Side-chain swaps in a minibinder for an OmpR/PhoB-type domain

The target is an OmpR/PhoB-type domain-containing protein from the Terrabacteria group.

Target sequence: MELDPAAREVHKAGKPVELTYKEFELLKLLFSRRGVALTRDEILQAVWDYDYTGETRTVDMHVKALRQKLGEDIITTVRGVGYKMV

Starting binder sequence: QDITDEDIEAVDDLFDEFFENNEEIDDEELELFDEIYDIIRASRSSKKNRRNARRLRRLLGRFRERWRRKKKKR

Computed backbone of the complex, before any changes:
């Protein structure tokens, strides 16, 4: 997986992959914080720009969508915490 | 007329069922889910909102119908 944040491009095996706006923002966030597990609330606040926490299921659905498009191992679930990119 | 606890529970149940069945999600379904939860989050900041309740129920119906059609193709 090759990510270019400035160009807003992502490739898998040399081929471009089309992401929704929120999918790309989520991927970019985790990439910028590689190695750090972010909570669902932190992800929701950063990507959805909410000053109120709760109702974080959309984060899980976007992670599912990214795994479908880019592979199961691009994002690690950290049980009890949230998600990270290694 | 307002968004009820039953409305929110129905959305959560649908999400849980969809996720547990390991269904593939397409871009339109993803955006519907995102929009549905945006409405719920907005309603938490306001006490009553009839317009949001109707919109929520409409979007939930669209998601259910779309998913029902996907299941029939199998």
């Amino acid at each position: 997986m090759e990510l270019d944040p400035a160009a807003r491009e992502v490739h898998k095996a040399g081929k471009p992959v089309e992401l929704t706006y929120k999918e790309f923002e989520l991927l970019k966030l985790l990439f910028s914080r590689r190695g750090v597990a972010l909570t669902r609330d932190e992800i929701l606040q950063a990507v959805w720009d909410y000053d109120y926490t709760g109702e974080t299921r959309t984060v899980d659905m976007h992670v599912k969508a990214l795994r479908q498009k880019l592979g199961e191992d691009i994002i690690t679930t950290v049980r009890g915490v949230g998600y990270k990119m290694v | 007329q307002d968004i009820t606890d039953e409305d929110i529970e129905a959305v959560d149940d649908l999400f849980d069922e969809f996720f547990e069945n390991n269904e593939e999600i397409d871009d339109e379904e993803l955006e519907l889910f995102d929009e549905i939860y945006d409405i719920i989050r907005a309603s938490r900041s306001s006490k009553k909102n009839r317009r949001n309740a109707r919109r929520l129920r409409r979007l939930l119906g669209r998601f259910r119908e779309r998913w029902r059609r996907k299941k029939k193709k199998r």

Every structure and outcome here comes from computational prediction, and no affinity has been measured.

The first mutant makes the swaps N22L and E24W in the starting binder, which serves as the template until something outperforms it. Both sit in the loop between binder helices 1 and 2, where N22 hydrogen-bonds to target K64 and E24 rests against target Q68. The pair likely makes a far poorer binder and is dropped. No reliable pose emerges, so there are no new contacts to read. Leucine cannot make asparagine's side-chain hydrogen bond, which may be part of the cost.

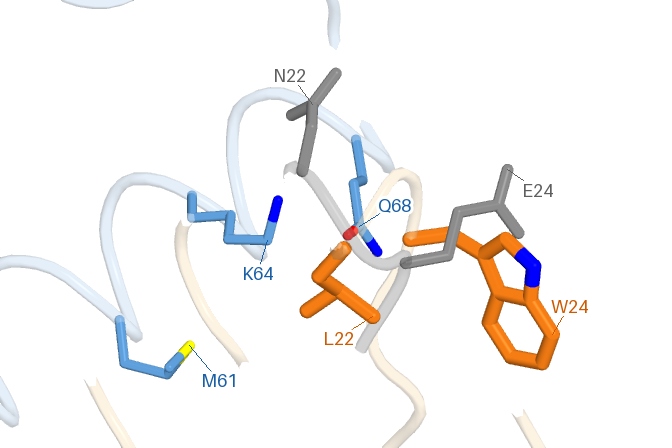
N22L and E24W laid onto the template's pose near target M61, K64 and Q68, with old side chains gray, new ones orange and target residues blue. In every panel, a dashed line is a polar contact in that particular model; some don't hold up in repeat predictions, and the text doesn't count them.

Next come I25P and R41I. Loop residue I25 lies against target M61 and A65, and its backbone hydrogen-bonds to Q68. R41, in helix 2, touches target L44, Y50 and E55 and bonds to the E55 backbone. The takeaway is that predicted binding deteriorates sharply, so the template stays. Again the binder finds no dependable placement. Proline restricts the backbone and lacks an amide hydrogen, while isoleucine lacks arginine's reach and polar tip, so either could be responsible.

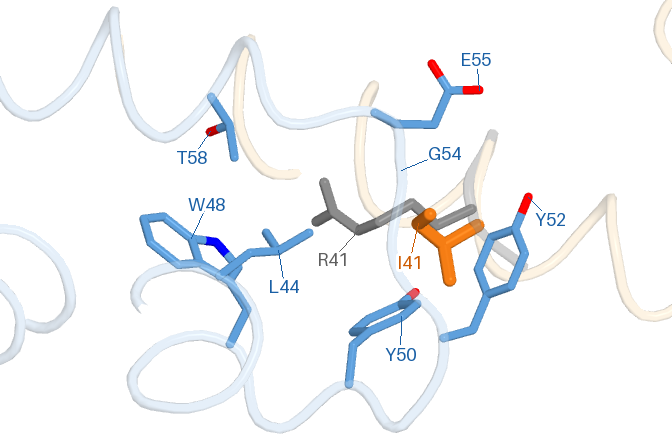
R41I laid onto the template's pose, with target L44, W48, Y50, E55 and their neighbors.

Now consider F19L with E24V. F19, in helix 1, packs against target D60 and K64, and binder E24 leans on Q68. When these swaps enter the template, predicted binding is weakened, and neither is kept. L19 meets target M61 instead, V24 only grazes Q68, and binder N22 loses its hydrogen bond to K64. A β-branched valine may unsettle the loop, though this mutant cannot separate the two effects.

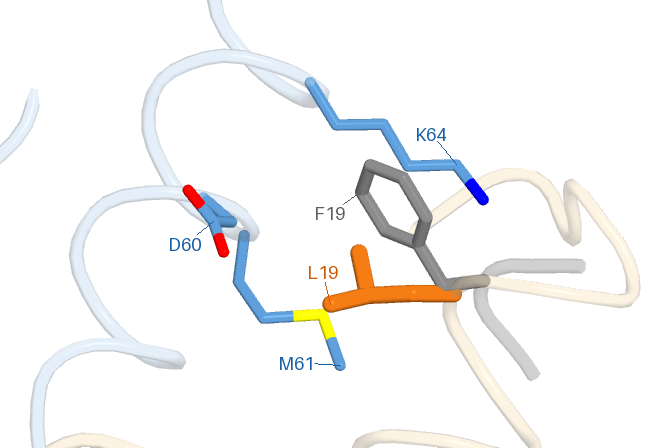
F19L beside target D60, M61 and K64.

The next mutant pairs F19L, at the same site by target D60 and K64, with F33I in helix 2, where the ring touches target M61. Predicted binding after these swaps is improved, and this becomes the template. L19 contacts D60 and M61, while I33 reaches T58 as well as M61. Elsewhere, binder D38 gains a hydrogen bond to target Y50. Smaller aliphatic side chains may let the helices settle around the methionine. F19L is evidently tolerable, which casts suspicion on E24V in the previous mutant.

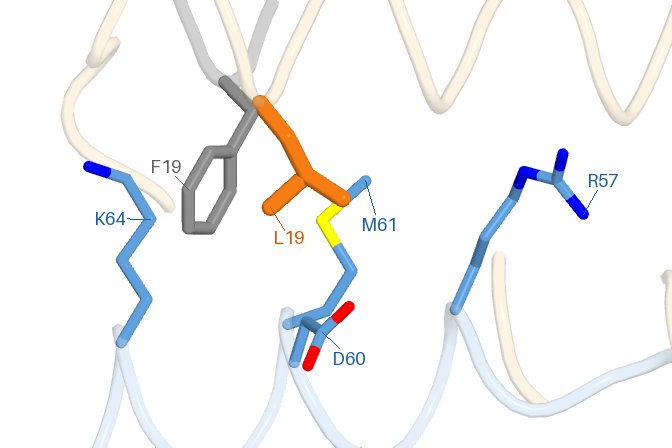
F19L with target R57, D60, M61 and K64.

Take E24T with Y37L. Binder E24 touches target Q68, and Y37, in helix 2, lies across target E55, R57 and T58. This is likely a much poorer binder than the template, and it is set aside. T24 still meets Q68, and L37 keeps E55 and T58 but not R57. The bond from binder N22 to K64 disappears again, as does the packing of binder F18 on M61. The resemblance to the E24V mutant suggests trouble in the loop.

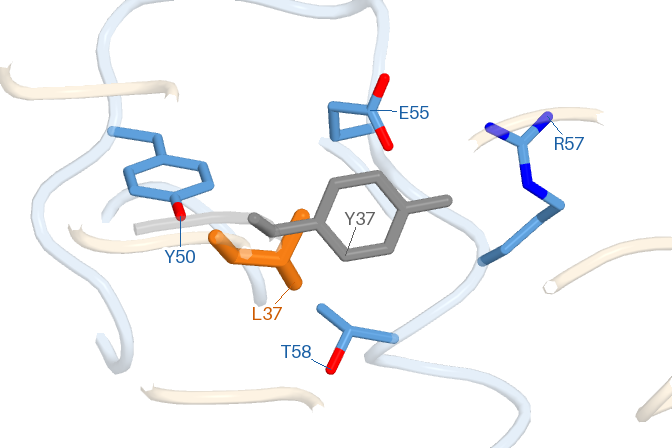
Y37L among target Y50, E55, R57 and T58.

I33Y and D38L both alter helix 2, where I33 packs against target T58 and M61 and D38 hydrogen-bonds to target Y50. Here the prediction is that binding deteriorates greatly, and the template stands. Y33 adds contact with R57 and a bond to the T58 backbone, but L38 makes no lasting contact, and binder D34 loses its bond to target W48. The larger ring may displace the helix, or the missing aspartate may matter. Extra contacts at one residue do not guarantee a better interface.

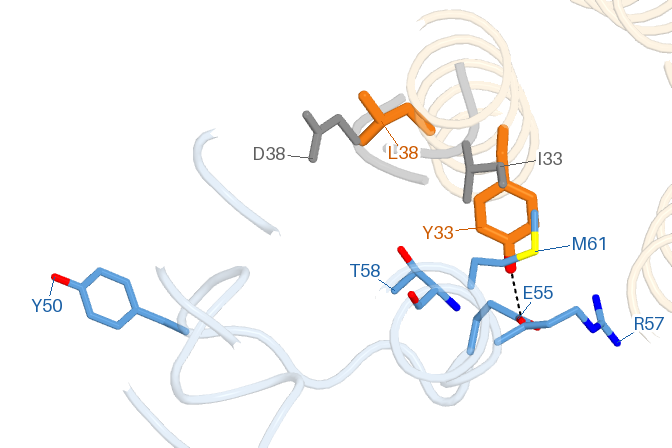
I33Y and D38L with target Y50, E55, R57, T58 and M61.

The following mutant combines F15Y and I25P. F15, in helix 1, touches target M61, while I25 now contacts M61, K64 and A65 and keeps its backbone bond to Q68. With these in the template, modelled binding is severely weakened, and both are discarded. No trustworthy pose is found. Proline at 25 has now given this result with different partners, making it the likelier cause.

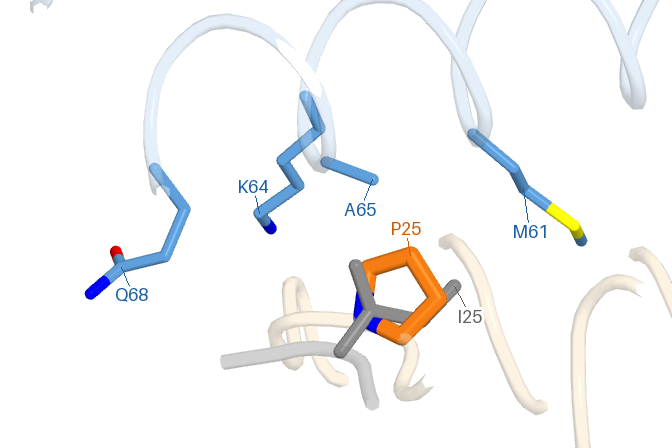
I25P near target M61, K64, A65 and Q68.

Then come E23D and R44M. The backbone of binder E23, in the loop, bonds to target K64. Binder R44, in helix 2, rests on target Y52 and forms a salt bridge with E55. Expected binding after these swaps is greatly reduced, so the template is unchanged. M44 keeps Y52 but, being neutral, gives up the salt bridge. D23 merely brushes K64 and Q68, binder N22 now bonds to K64 through its backbone instead, and I25 leaves target A65. Lost charge pairing and a rearranged loop could both contribute.

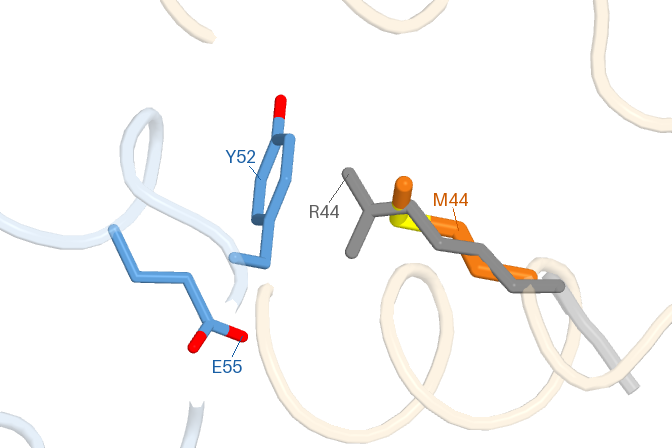
R44M beside target Y52 and E55.

N22I and I33W replace the asparagine bonded to target K64 and the isoleucine lying on target T58 and M61. The result is likely a poorer binder, and it is not carried forward. I22 hardly reaches K64, W33 retains only M61, and binder D12 and D16 stop packing against target R57. A loop hydrogen bond is gone, and tryptophan may be too bulky for a site where isoleucine fits.

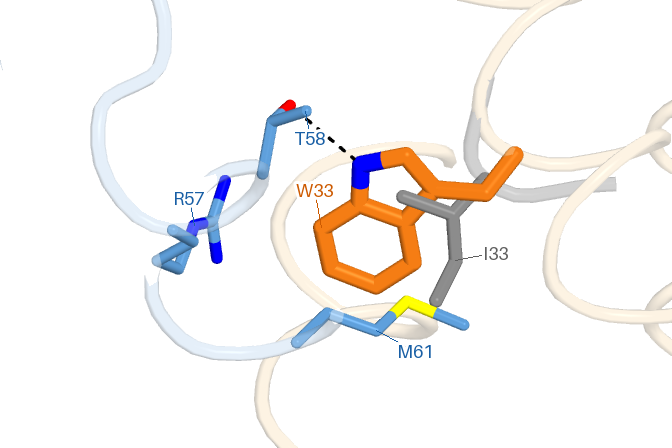
I33W with target R57, T58 and M61.

Now L19W and D34W. Binder L19 touches target D60 and M61, and D34, in helix 2, hydrogen-bonds to target W48, T58 and H62. The takeaway is a steep decline in predicted binding, and the template is retained. W19 spreads over R57, D60, M61 and K64, while binder D12 loses its salt bridge to R57. W34 lies against target K22 and H62 with none of the aspartate's hydrogen bonds. Added bulk seems a poor substitute for a small acceptor among these polar groups.

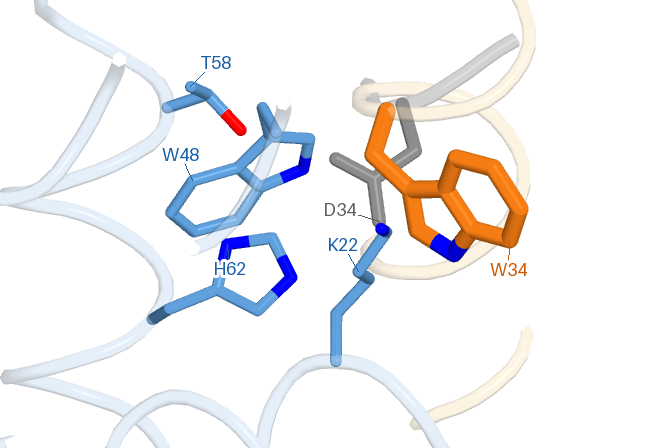
D34W among target K22, W48, T58 and H62.

The next mutant carries Y37L, S45R and K47G. Y37 lies on target E55, R57 and T58, whereas S45 in helix 2 and K47 in the loop beyond have no persistent target contact. When all three are introduced, predicted binding is improved, and this becomes the template. L37 packs against W48, Y50, E55 and T58. R45 forms a salt bridge with target D49, bonds to its backbone and rests on Y52, while G47 stays out of contact. Binder R41 gains a bond to the W48 backbone, although D38 releases Y50. Arginine plausibly suits this acidic, aromatic patch, but no swap can be credited alone.

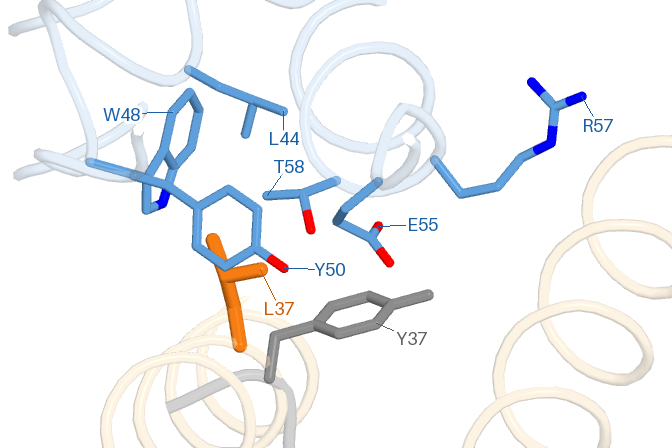
Y37L with target L44, W48, Y50, E55, R57 and T58.

E24D and L37Y follow. Binder E24 now only skims target K64 and Q68, and L37 sits against target W48, Y50, E55 and T58. Computed binding after these swaps is much reduced, and both are dropped. D24 contacts Q68, and Y37 returns to E55, R57 and T58, abandoning W48 and Y50. Binder R45 also leaves Y52. Leucine may fit the aromatic patch better, but shortening residue 24 could matter too.

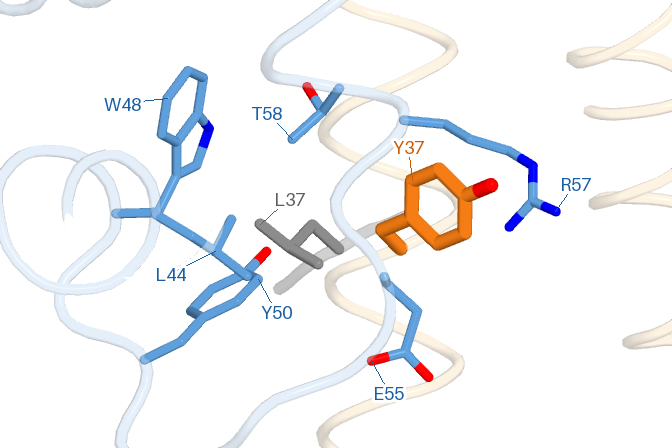
L37Y with target L44, W48, Y50, E55, R57 and T58.

Consider N21S with I25P. N21, at the end of helix 1, has no regular target partner, while I25 meets target M61, K64, A65 and Q68. This is likely a far poorer binder, so the template holds. Once more the complex has no reliable pose. Proline has accompanied that result with every partner, so the loop probably needs a backbone shape or packing that it cannot supply.

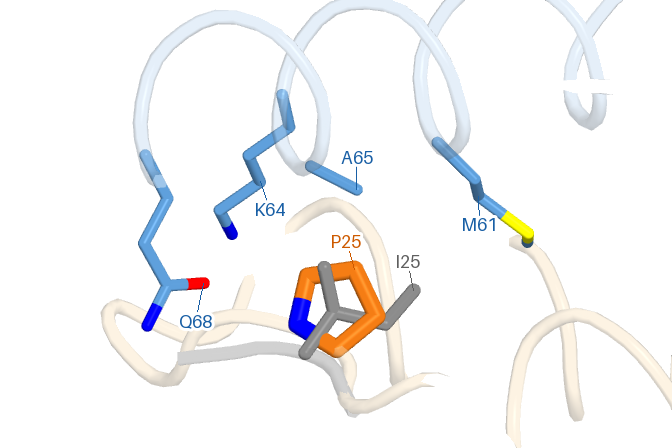
I25P against target M61, K64, A65 and Q68.

Next are F15Y and L30F. F15 now packs against target R57 and M61, and L30, in helix 2, nestles among target E23, M61, H62 and A65. The prediction is that binding deteriorates badly, and the mutant is rejected. Y15 keeps the same partners, but F30 loses target E23, the binder shifts, and its D16 gives up a salt bridge to R57. A rigid ring at 30 may be too large for the space leucine fills.

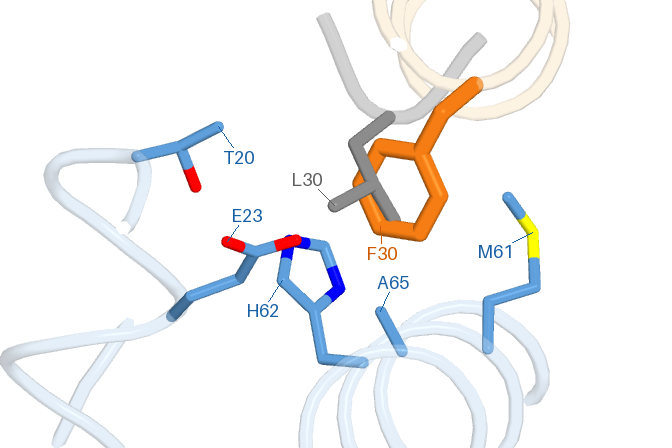
L30F among target T20, E23, M61, H62 and A65.

Another mutant joins E24I and R41I. Binder E24 lightly touches target K64 and Q68, while R41 rests on target Y50 and bonds to the W48 backbone. When these enter the template, predicted binding is greatly weakened, and neither survives. I41 keeps Y50 but cannot make the hydrogen bond. I24 packs against Q68, yet binder E23 loses its backbone bond to K64. Polar anchors vanish at both ends of the interface, which may explain the drop.

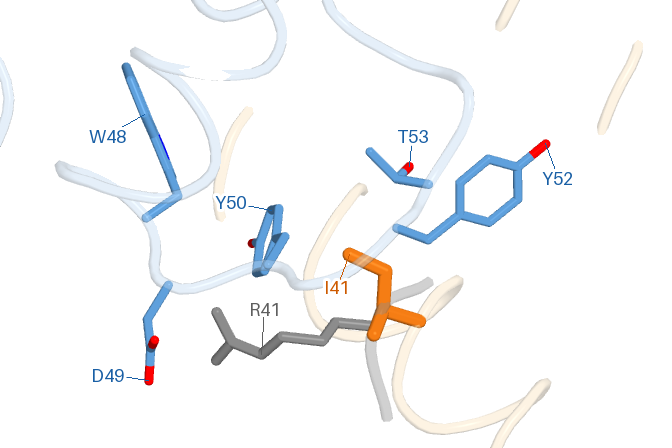
R41I near target W48, D49, Y50, Y52 and T53.

Now take E9R with F15Y, both in helix 1. E9 has no stable target contact, and F15 lies against target R57 and M61. Predicted binding after these swaps is improved, and the mutant becomes the template. R9 makes no lasting contact, Y15 keeps the same partners, and binder I40 gains packing against target E55. These contacts do little to explain the gain. The result does suggest that the earlier F15Y mutants suffered from I25P and L30F.

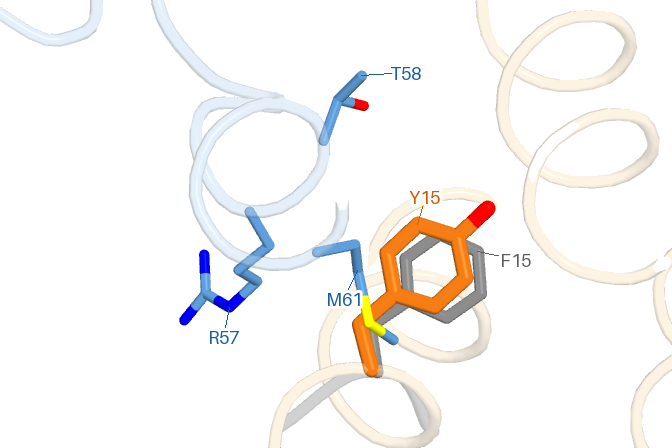
F15Y with target R57, T58 and M61.

This last template is the best design overall, carrying E9R, F15Y, F19L, F33I, Y37L, S45R and K47G. Its interface is modelled with confidence, and it is predicted to bind far better than the starting binder.

Final binder sequence: QDITDEDIRAVDDLYDEFLENNEEIDDEELELIDEILDIIRASRRSGKNRRNARRLRRLLGRFRERWRRKKKKR

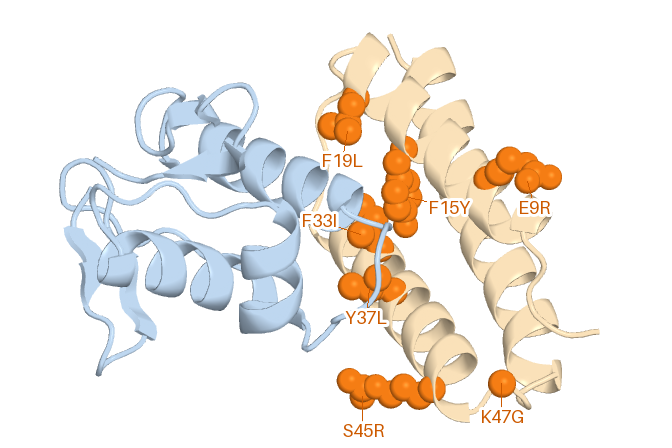
The final complex, with the target pale blue, the binder pale orange and side chains that differ from the start as orange spheres.

The predictions favor a binder that surrounds target M61 with aromatics at 15 and 18 and medium aliphatic residues at 19, 25, 30 and 33. Polar anchors flank this core: binder D16 pairs with target R57, D27 with K69, and D34 with W48 and H62. At the target's W48 to E55 stretch, they favor leucine at 37 and arginines at 41, 44 and 45, which lie against the tyrosines and supply hydrogen bonds or salt bridges.

They also favor leaving the binder loop from N22 to I25 intact against target K64 and Q68. Every mutant altering it fares worse, even at E24, whose light contacts do not explain that sensitivity. The swaps to avoid are proline at 25, large rings at 30, 33 or 34, tryptophan at 19, and hydrophobic replacements for the polar anchors. Because swaps always come in groups, these preferences remain inferences.